# Sequence variants of a nanobody against a GIY-YIG domain protein

The target is a bacterial GIY-YIG domain-containing protein.

Target sequence: MDQTFVVYILANRARGVLYVGVTNDLSRRLAEHRAKLVPAFTTRYGVTCLVHIETYNSILEARAREHSLKRWRRTWKFELIEKDNPEWRDLSDDMSS

Starting nanobody, numbered sequentially along the chain: QVQLQESGGGLVQAGGSLRLSCTTSGVIYTIPSMSWFRQAPGEEREFVGEIRLVENKRRYADSVKGRFTISRDNAKNTFYLQMNSLKTEDTAVYYCARPRQLRRSYSEEYYDPWGQGTQVTVSS

This is the structural model for those sequences.
């Protein structure tokens, strides 16, 4: 079974407010955050720019990673994001093509 | 740091088939997207196809559509390019490459790392 689980990070701006989440359907989850359909931190602070993704084959591994990242220092998350996304681009812009 | 290694190239007659492998190492997570490129002598690298795991999509260049198929085996951290109905114009060095996070275009600068390449030669 090729089930893919995604650990993702949203930001409101470069080095701004961050949100870590996990999903098996990133496009739907992003739409929910942006349409304010989730009663969540991201809705209150406009945290909707997709700045980092990781994929896993196991929900257990994905949730463990999500849990770990939520406890990371902010600067460690900045380094993680900036390794492959130094411009803090919204990665969802590339998903529609 | 992610490392990519292609294998499976060789000499094959026109009309034949060949399967290339791209093995990933150096990371514990699944690479979310992988692209295949090829380069014939004296030419620029040409996009062949890609697989995007998050979007659950595959895309192919028109020149190979219907003949080439990209797949993966999660247990082996390996992506495959199955090449059927090979033509002499398919002769090239084939590369796999990981797009940075998610690429903005098929420009070479948006891919890191690249494999070292594997030669495919199609004889008439």

All structures and binding effects described here are computed, not measured in a laboratory.

1. The first trial changes valine 54 to methionine in CDR2, and glutamine 101 to leucine and arginine 104 to leucine in CDR3. The variant is predicted to bind far worse than the starting design, which remains the parent sequence. In the parent, Val54 lies against target Val6 and Leu26, Gln101 hydrogen-bonds to the backbone of target Ile53, and Arg104 forms a salt bridge with target Glu87. The new side chains cannot make those polar bonds, but the variant has no reliable placement, so no single edit can be blamed.

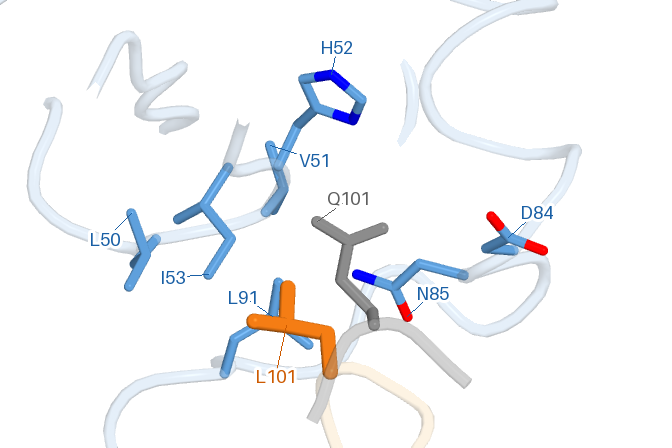
Glutamine 101 to leucine, overlaid on the parent's pose, with the old side chain gray, the new one orange, and target residues including Ile53, Asp84 and Leu91 blue. Here and below, any dashes link polar atoms that lie close in one sampled model; the description keeps to bonds found in a majority of the models.

2. Threonine 30 to asparagine in CDR1 comes with arginine 52 to asparagine and valine 54 to phenylalanine in CDR2. Predicted affinity falls sharply, and the edits are dropped. The parent's Thr30 pairs its backbone with that of target Thr55, while Arg52 reaches the backbone of target Asp94. Asparagine may be too short to replace the arginine, and phenylalanine too bulky for the valine's place, but the modelled complex is too uncertain to tell.

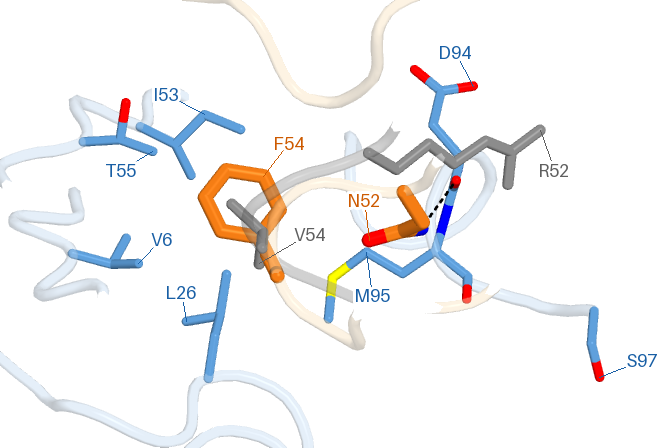
Valine 54 to phenylalanine and arginine 52 to asparagine, near target Val6, Leu26 and Asp94.

3. Arginine 52 to isoleucine is combined with glutamine 101 to valine and arginine 104 to serine. This variant underperforms badly in silico and is set aside. Shorter side chains replace those that bonded to target Asp94, Ile53 and Glu87, respectively. Lost reach is a plausible cause, although the model settles on no dependable arrangement.

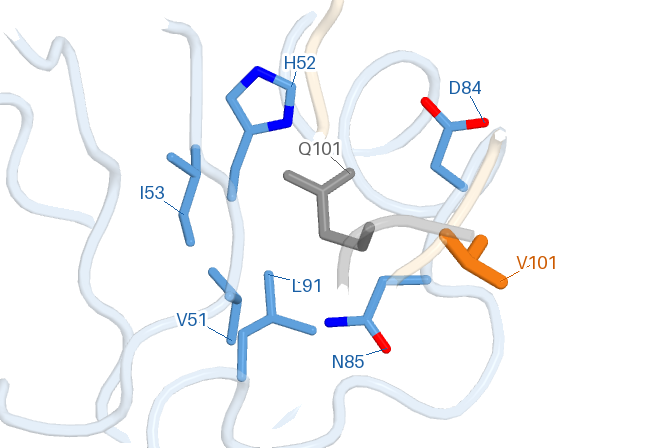
Glutamine 101 to valine, beside target Ile53, Asp84 and Leu91.

4. Arginine 52 to aspartate is tried alone in CDR2. The edit is predicted to be deleterious, so the arginine stays. Aspartate cannot donate the hydrogen bond that arginine makes to the backbone of target Asp94, and it would bring negative charge toward an already acidic stretch. Either could explain the loss, though the variant's own contacts cannot be assigned.

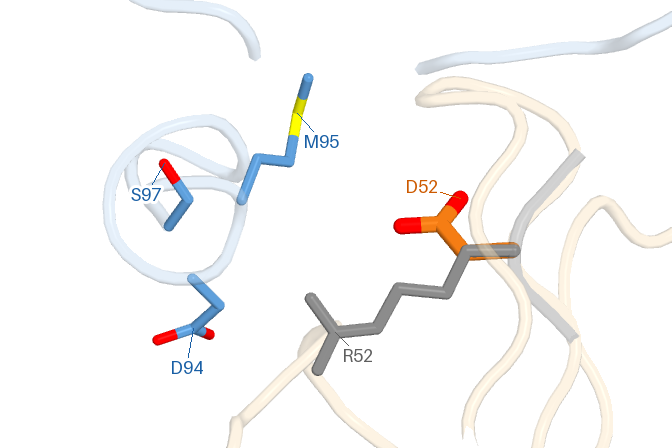
Arginine 52 to aspartate, with target Asp94, Met95 and Ser97.

5. Two CDR3 edits follow, glutamine 101 to isoleucine and tyrosine 106 to arginine. Together they are predicted to be neutral, and the parent sequence is kept. Ile101 gives up the hydrogen bond to target Ile53 but still rests against target Asp84 and Leu91, while neither side chain at binder position 106 engages the target steadily. This suggests that the glutamine's hydrogen bond is dispensable here as long as the packing survives.

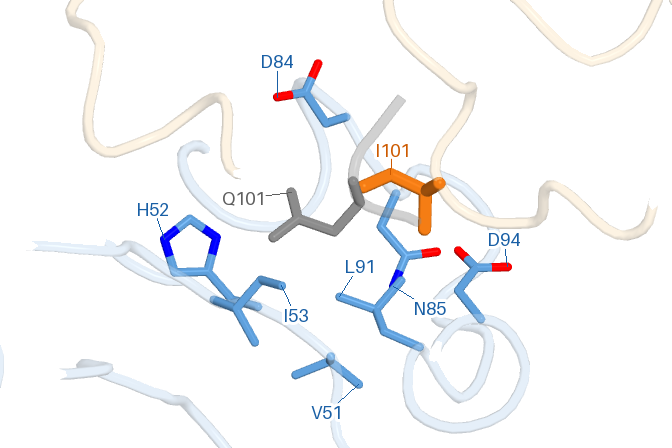
Glutamine 101 to isoleucine, among target Ile53, Asp84 and Leu91.

6. Leucine 102 to asparagine is a single edit in CDR3. Predicted affinity rises sharply, and the variant becomes the parent sequence. The leucine only grazes target Arg89, Leu91 and Asp94. The asparagine settles against target Asp84 and Asn85, hydrogen-bonds to the Asp84 backbone, and uses its own backbone to bond with target Arg89. Binder Arg100 and Gln101 gain contacts with Asp84 as well, so a small polar side chain appears to seat this part of CDR3 against a polar patch.

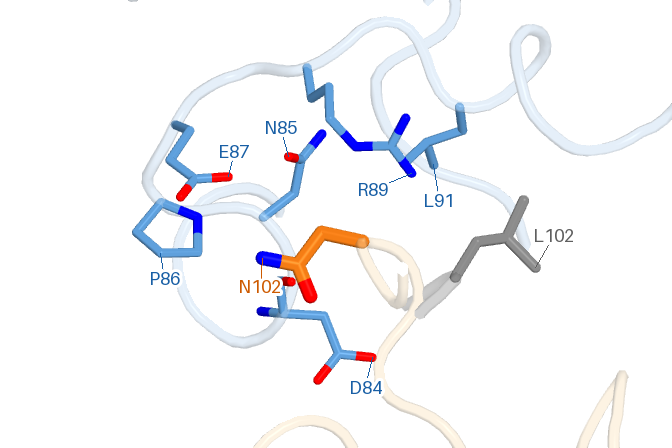
Leucine 102 to asparagine, with the old binder overlaid on the new pose near target Asp84, Asn85 and Arg89.

7. Threonine 30 to tyrosine in CDR1 joins glutamate 55 to phenylalanine and lysine 57 to valine in CDR2. By the model, this variant is less likely to bind, and it is not kept. Tyr30 loses the threonine's hydrogen bonds to target Thr55 and Asn57, and Val57 loses the lysine's bonds to the backbone of target Met95 and Ser96. Phe55 keeps contact with target Met95 and adds Ile53, but the extra nonpolar contact apparently does not repay those losses.

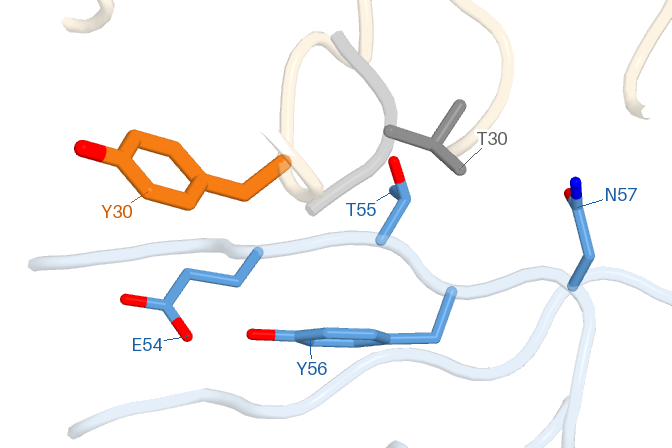
Threonine 30 to tyrosine, alongside target Thr55, Tyr56 and Asn57.

8. This trial changes isoleucine 28 to leucine and proline 32 to leucine in CDR1, and arginine 104 to leucine in CDR3. The variant outperforms the parent sequence in silico and replaces it. Leu32 lies against target Ile53, where the proline met Thr55, and Leu28 stays marginal. Leu104 gives up the salt bridge to target Glu87 but still contacts Arg89. The backbone bonds to target Thr55 pass from binder Thr30 to Tyr29 and Ile31, and Tyr29 gains a hydrogen bond to target Arg65. Removing the rigid proline may permit this new register, although no variant isolates that edit.

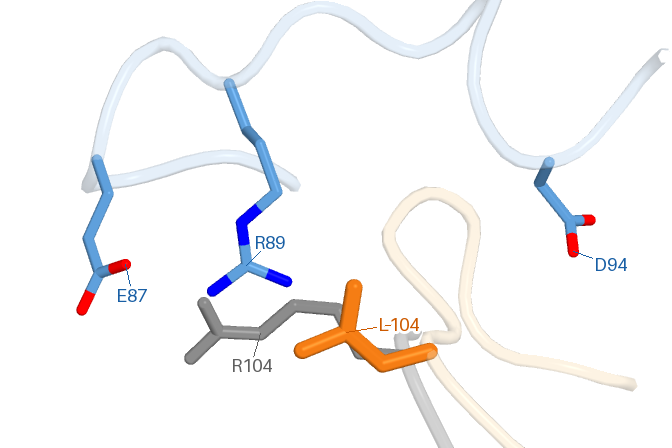
Arginine 104 to leucine, with target Glu87, Arg89 and Asp94.

9. Asparagine 102 to aspartate places a negative charge in CDR3. Predicted affinity is essentially unchanged, and the asparagine is retained. Both residues bond to target Arg89 through their backbone, and the aspartate also leans on target Asn85. A backbone bond need not depend on the side chain's charge, which may be why this similarly shaped residue is tolerated.

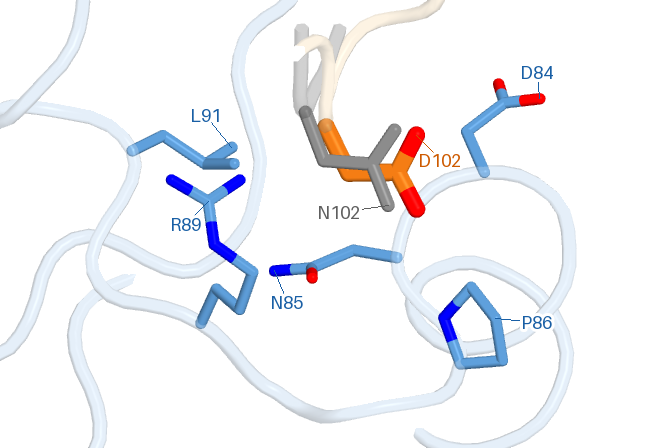
Asparagine 102 to aspartate, near target Asp84, Asn85 and Arg89.

10. Leucine 53 to histidine is tried alone in CDR2. It is predicted to be strongly deleterious and is discarded. The leucine makes only glancing contact with target Thr4, yet the histidine variant cannot be placed with any certainty. Direct contacts do not explain so large an effect; the leucine may instead support the shape of the binder's loops.

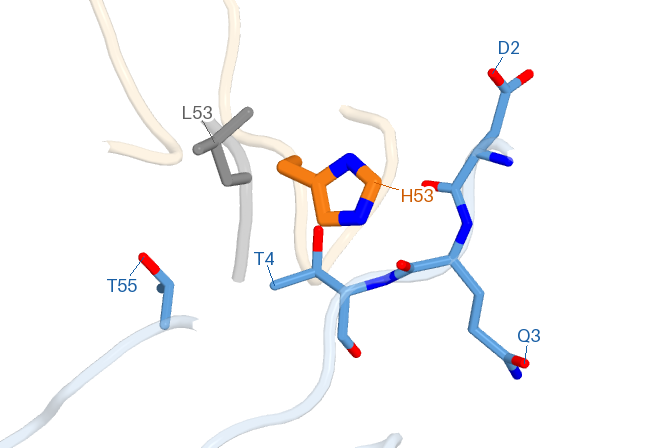
Leucine 53 to histidine, overlaid on the parent's pose by target Asp2, Gln3, Thr4 and Thr55.

11. Threonine 30 to isoleucine and leucine 32 to aspartate in CDR1 accompany leucine 53 to valine in CDR2. The variant is predicted to bind much worse, so the parent sequence stands. Asp32 loses the leucine's contact with target Ile53, and Val53 finds no lasting partner. The binder shifts, with Ile30 taking over the backbone pairing to target Thr55 from Tyr29 and Ile31. New contacts, including a salt bridge from binder Arg98 to target Asp84, do not appear to compensate.

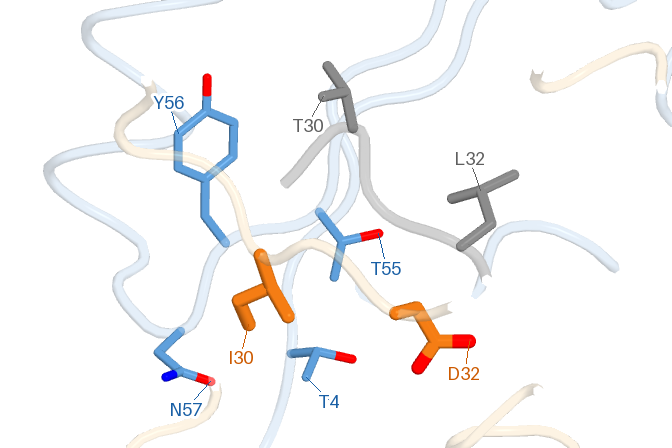
Threonine 30 to isoleucine and leucine 32 to aspartate, with the old binder overlaid on the new pose near target Thr55, Tyr56 and Asn57.

12. Leucine 53 to aspartate is the only edit here. By the model, binding becomes far less likely, and the leucine stays. As with histidine, no trustworthy complex emerges, and losing a light touch on target Thr4 hardly accounts for that. All the replacements so far fit a structural role for this CDR2 leucine, though valine is tested only alongside other edits.

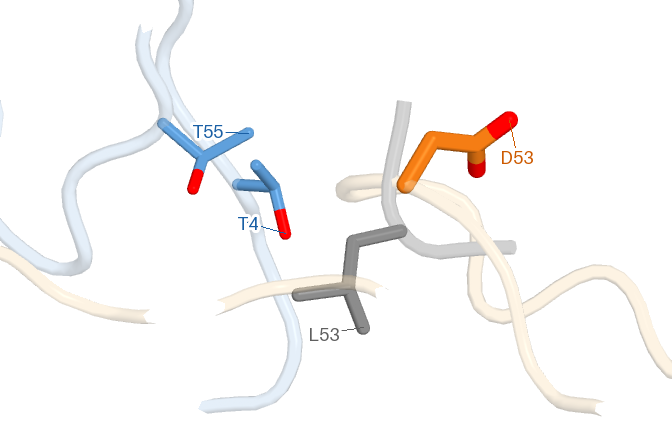
Leucine 53 to aspartate, overlaid on the parent's pose beside target Thr4 and Thr55.

13. Tyrosine 29 to glutamate is paired with isoleucine 31 to glutamine in CDR1. Predicted affinity falls steeply, and neither edit is kept. The tyrosine lies against target Glu54 and Tyr56, pairs with the Thr55 backbone and hydrogen-bonds to Arg65, whereas the glutamate merely brushes Thr55. Binder Gln31 preserves its backbone bond to target Thr55. The missing aromatic ring is therefore the likelier cause, though the edits are not tested separately.

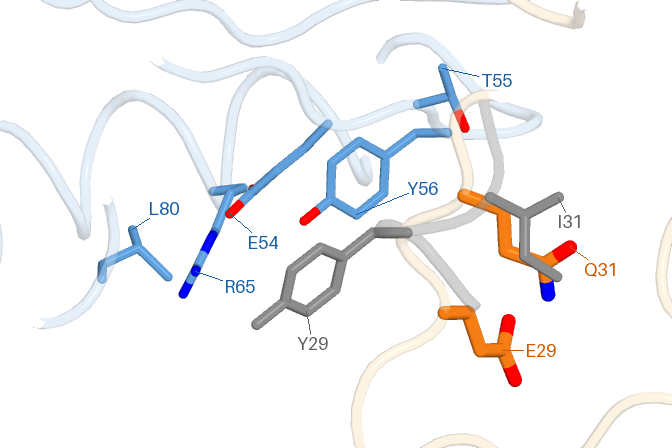
Tyrosine 29 to glutamate and isoleucine 31 to glutamine, with target Glu54, Thr55, Tyr56 and Arg65.

14. Arginine 52 to histidine puts a shorter, mostly uncharged side chain in CDR2. The variant underperforms in silico and is dropped. In this pose both residues only skim target Asp94 and Met95, and the arginine also just reaches Ser97. Binder Gln101 loses its packing against target Ile53 as well, but these small differences explain the result only in part.

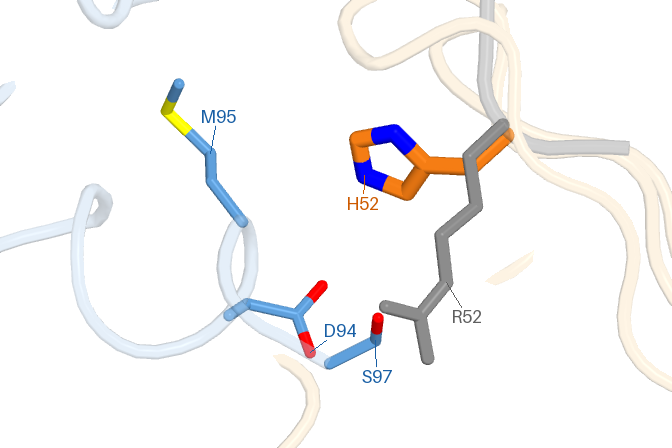
Arginine 52 to histidine, near target Asp94, Met95 and Ser97.

15. Leucine 32 to glutamine in CDR1 comes with arginine 103 to lysine in CDR3. The pair is predicted to be strongly deleterious and is not carried forward. Gln32 leaves target Ile53 to hydrogen-bond with Thr55, and Lys103 does not maintain the arginine's salt bridge to target Asp94. The binder shifts, and its Thr30 resumes the backbone pairing at the expense of Tyr29 and Ile31. The resemblance to trial 11 suggests that Leu32 helps hold the parent's CDR1 register.

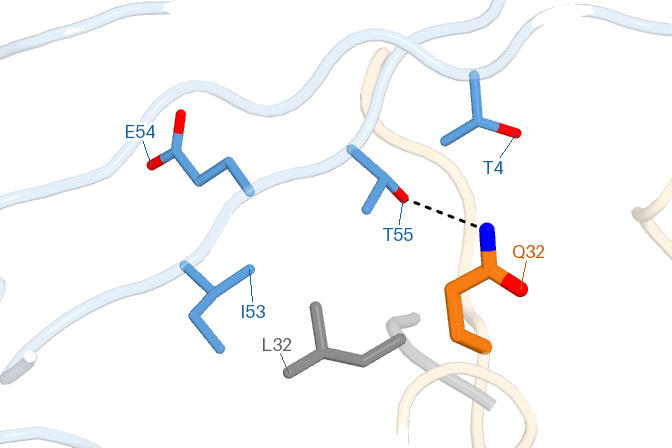
Leucine 32 to glutamine, beside target Ile53, Glu54 and Thr55.

16. Isoleucine 31 to leucine in CDR1 is combined with glutamate 55 to tryptophan in CDR2. The variant is predicted to bind worse, leaving the parent sequence in place. Leu31 keeps the backbone bond to target Thr55, and Trp55 spreads beyond target Met95 onto Leu26, Ser27, Leu50 and Ser92. Meanwhile, binder Tyr29 loses its bond to target Arg65, and Gln101 lets go of target Ile53. The large ring may win local contact at the cost of the fit elsewhere.

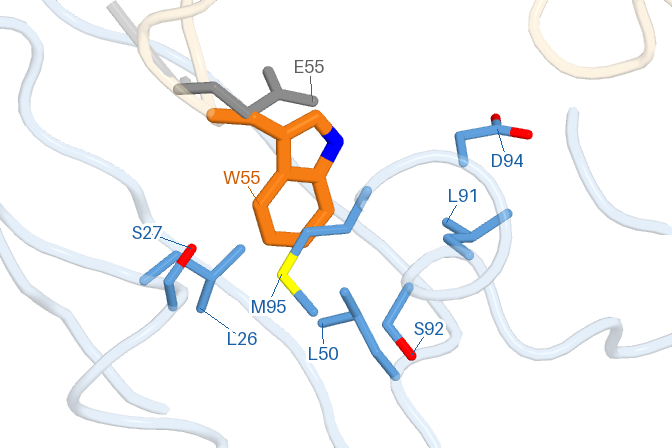
Glutamate 55 to tryptophan, among target Leu26, Ser27, Leu50, Ser92 and Met95.

17. Asparagine 102 to leucine and arginine 103 to threonine alter adjacent CDR3 positions. Predicted affinity rises, and both edits enter the parent sequence. Leu102 trades the backbone bond to target Arg89 for packing against Asp94 and Met95, while Thr103 gives up the salt bridge to target Asp94. Binder Arg52 and Glu55 gain hydrogen bonds to target Ser96, though contacts with target Val6 and Ile53 are lost by Val54 and Gln101. Since this reverses the edit of trial 6, the preference at position 102 seems to depend on context: with different neighbors, leucine finds a nonpolar partner in target Met95.

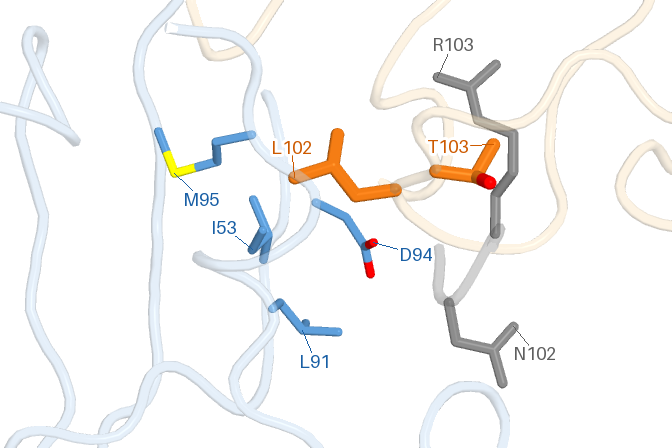
Asparagine 102 to leucine and arginine 103 to threonine, with the old binder overlaid on the new pose near target Leu91, Asp94 and Met95.

18. Isoleucine 31 to glutamine in CDR1 joins glutamine 101 to arginine and leucine 104 to isoleucine in CDR3. The model finds this variant much less likely to bind, and it is rejected. In the parent, Ile31 bonds through its backbone to target Thr55, Gln101 rests on target Leu91, and Leu104 lies against target Asp94 and Ser96. A long, charged arginine may fit poorly beside Leu91, but without a reliable structure the cause remains open.

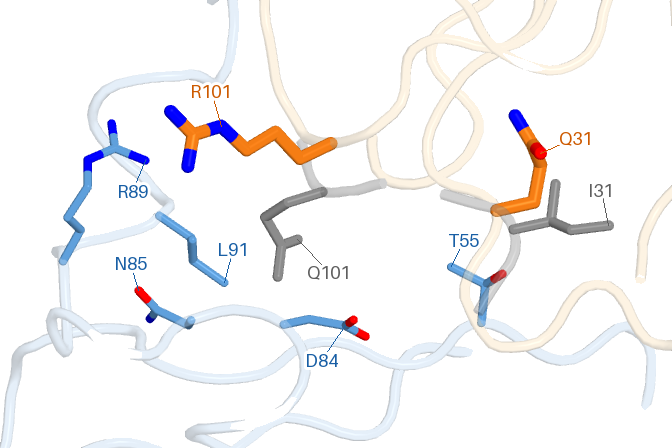
Glutamine 101 to arginine and isoleucine 31 to glutamine, with target Thr55, Asp84, Arg89 and Leu91.

The best design overall comes from trial 17. It has a confidently modelled interface and is predicted to bind far better than the start. It carries isoleucine 28 to leucine, proline 32 to leucine, arginine 103 to threonine and arginine 104 to leucine.

Final sequence: QVQLQESGGGLVQAGGSLRLSCTTSGVLYTILSMSWFRQAPGEEREFVGEIRLVENKRRYADSVKGRFTISRDNAKNTFYLQMNSLKTEDTAVYYCARPRQLTLSYSEEYYDPWGQGTQVTVSS

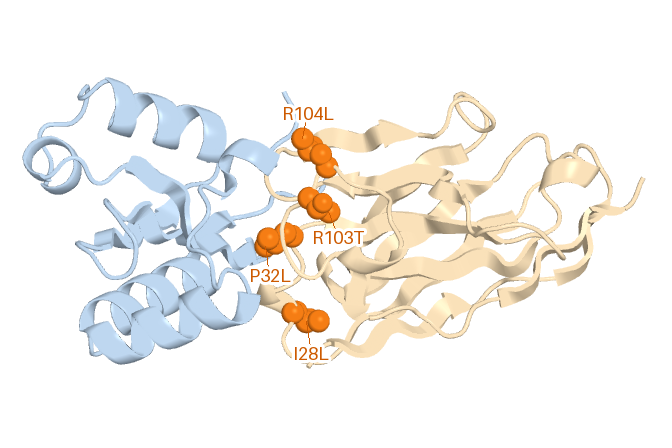
The whole final complex, with the target pale blue, the binder pale orange, and side chains that differ from the start as orange spheres.

The predictions favor a binder whose CDR1 runs along the target strand from Ile53 to Tyr56. Binder positions 29 and 31 supply backbone bonds to target Thr55, with a tyrosine at 29 reaching target Tyr56 and Arg65, and a nonpolar leucine at 32 covering target Ile53. Framework Arg72 and Asn74 add hydrogen bonds around target Asp2, Thr4 and Asn57.

In CDR2, the favored design keeps leucine at 53 and a compact valine at 54 against target Leu26. Its long polar side chains, Arg52, Glu55 and Lys57, bond to the target's tail from Asp94 to Ser97. In CDR3, Gln101 rests on target Leu91, and Leu102 and Leu104 lie along the same tail, although asparagine or aspartate suits position 102 when it faces the target's Asp84 to Arg89 segment instead.

The predictions argue against histidine or aspartate at binder positions 52 and 53. Less directly, because the evidence comes from combined edits, they disfavor losing the ring at 29, placing polar residues at 32, and putting bulky aromatics at 54 or 55. Salt bridges from CDR3 appear expendable when the loops gain hydrogen bonds to the target's strand and tail.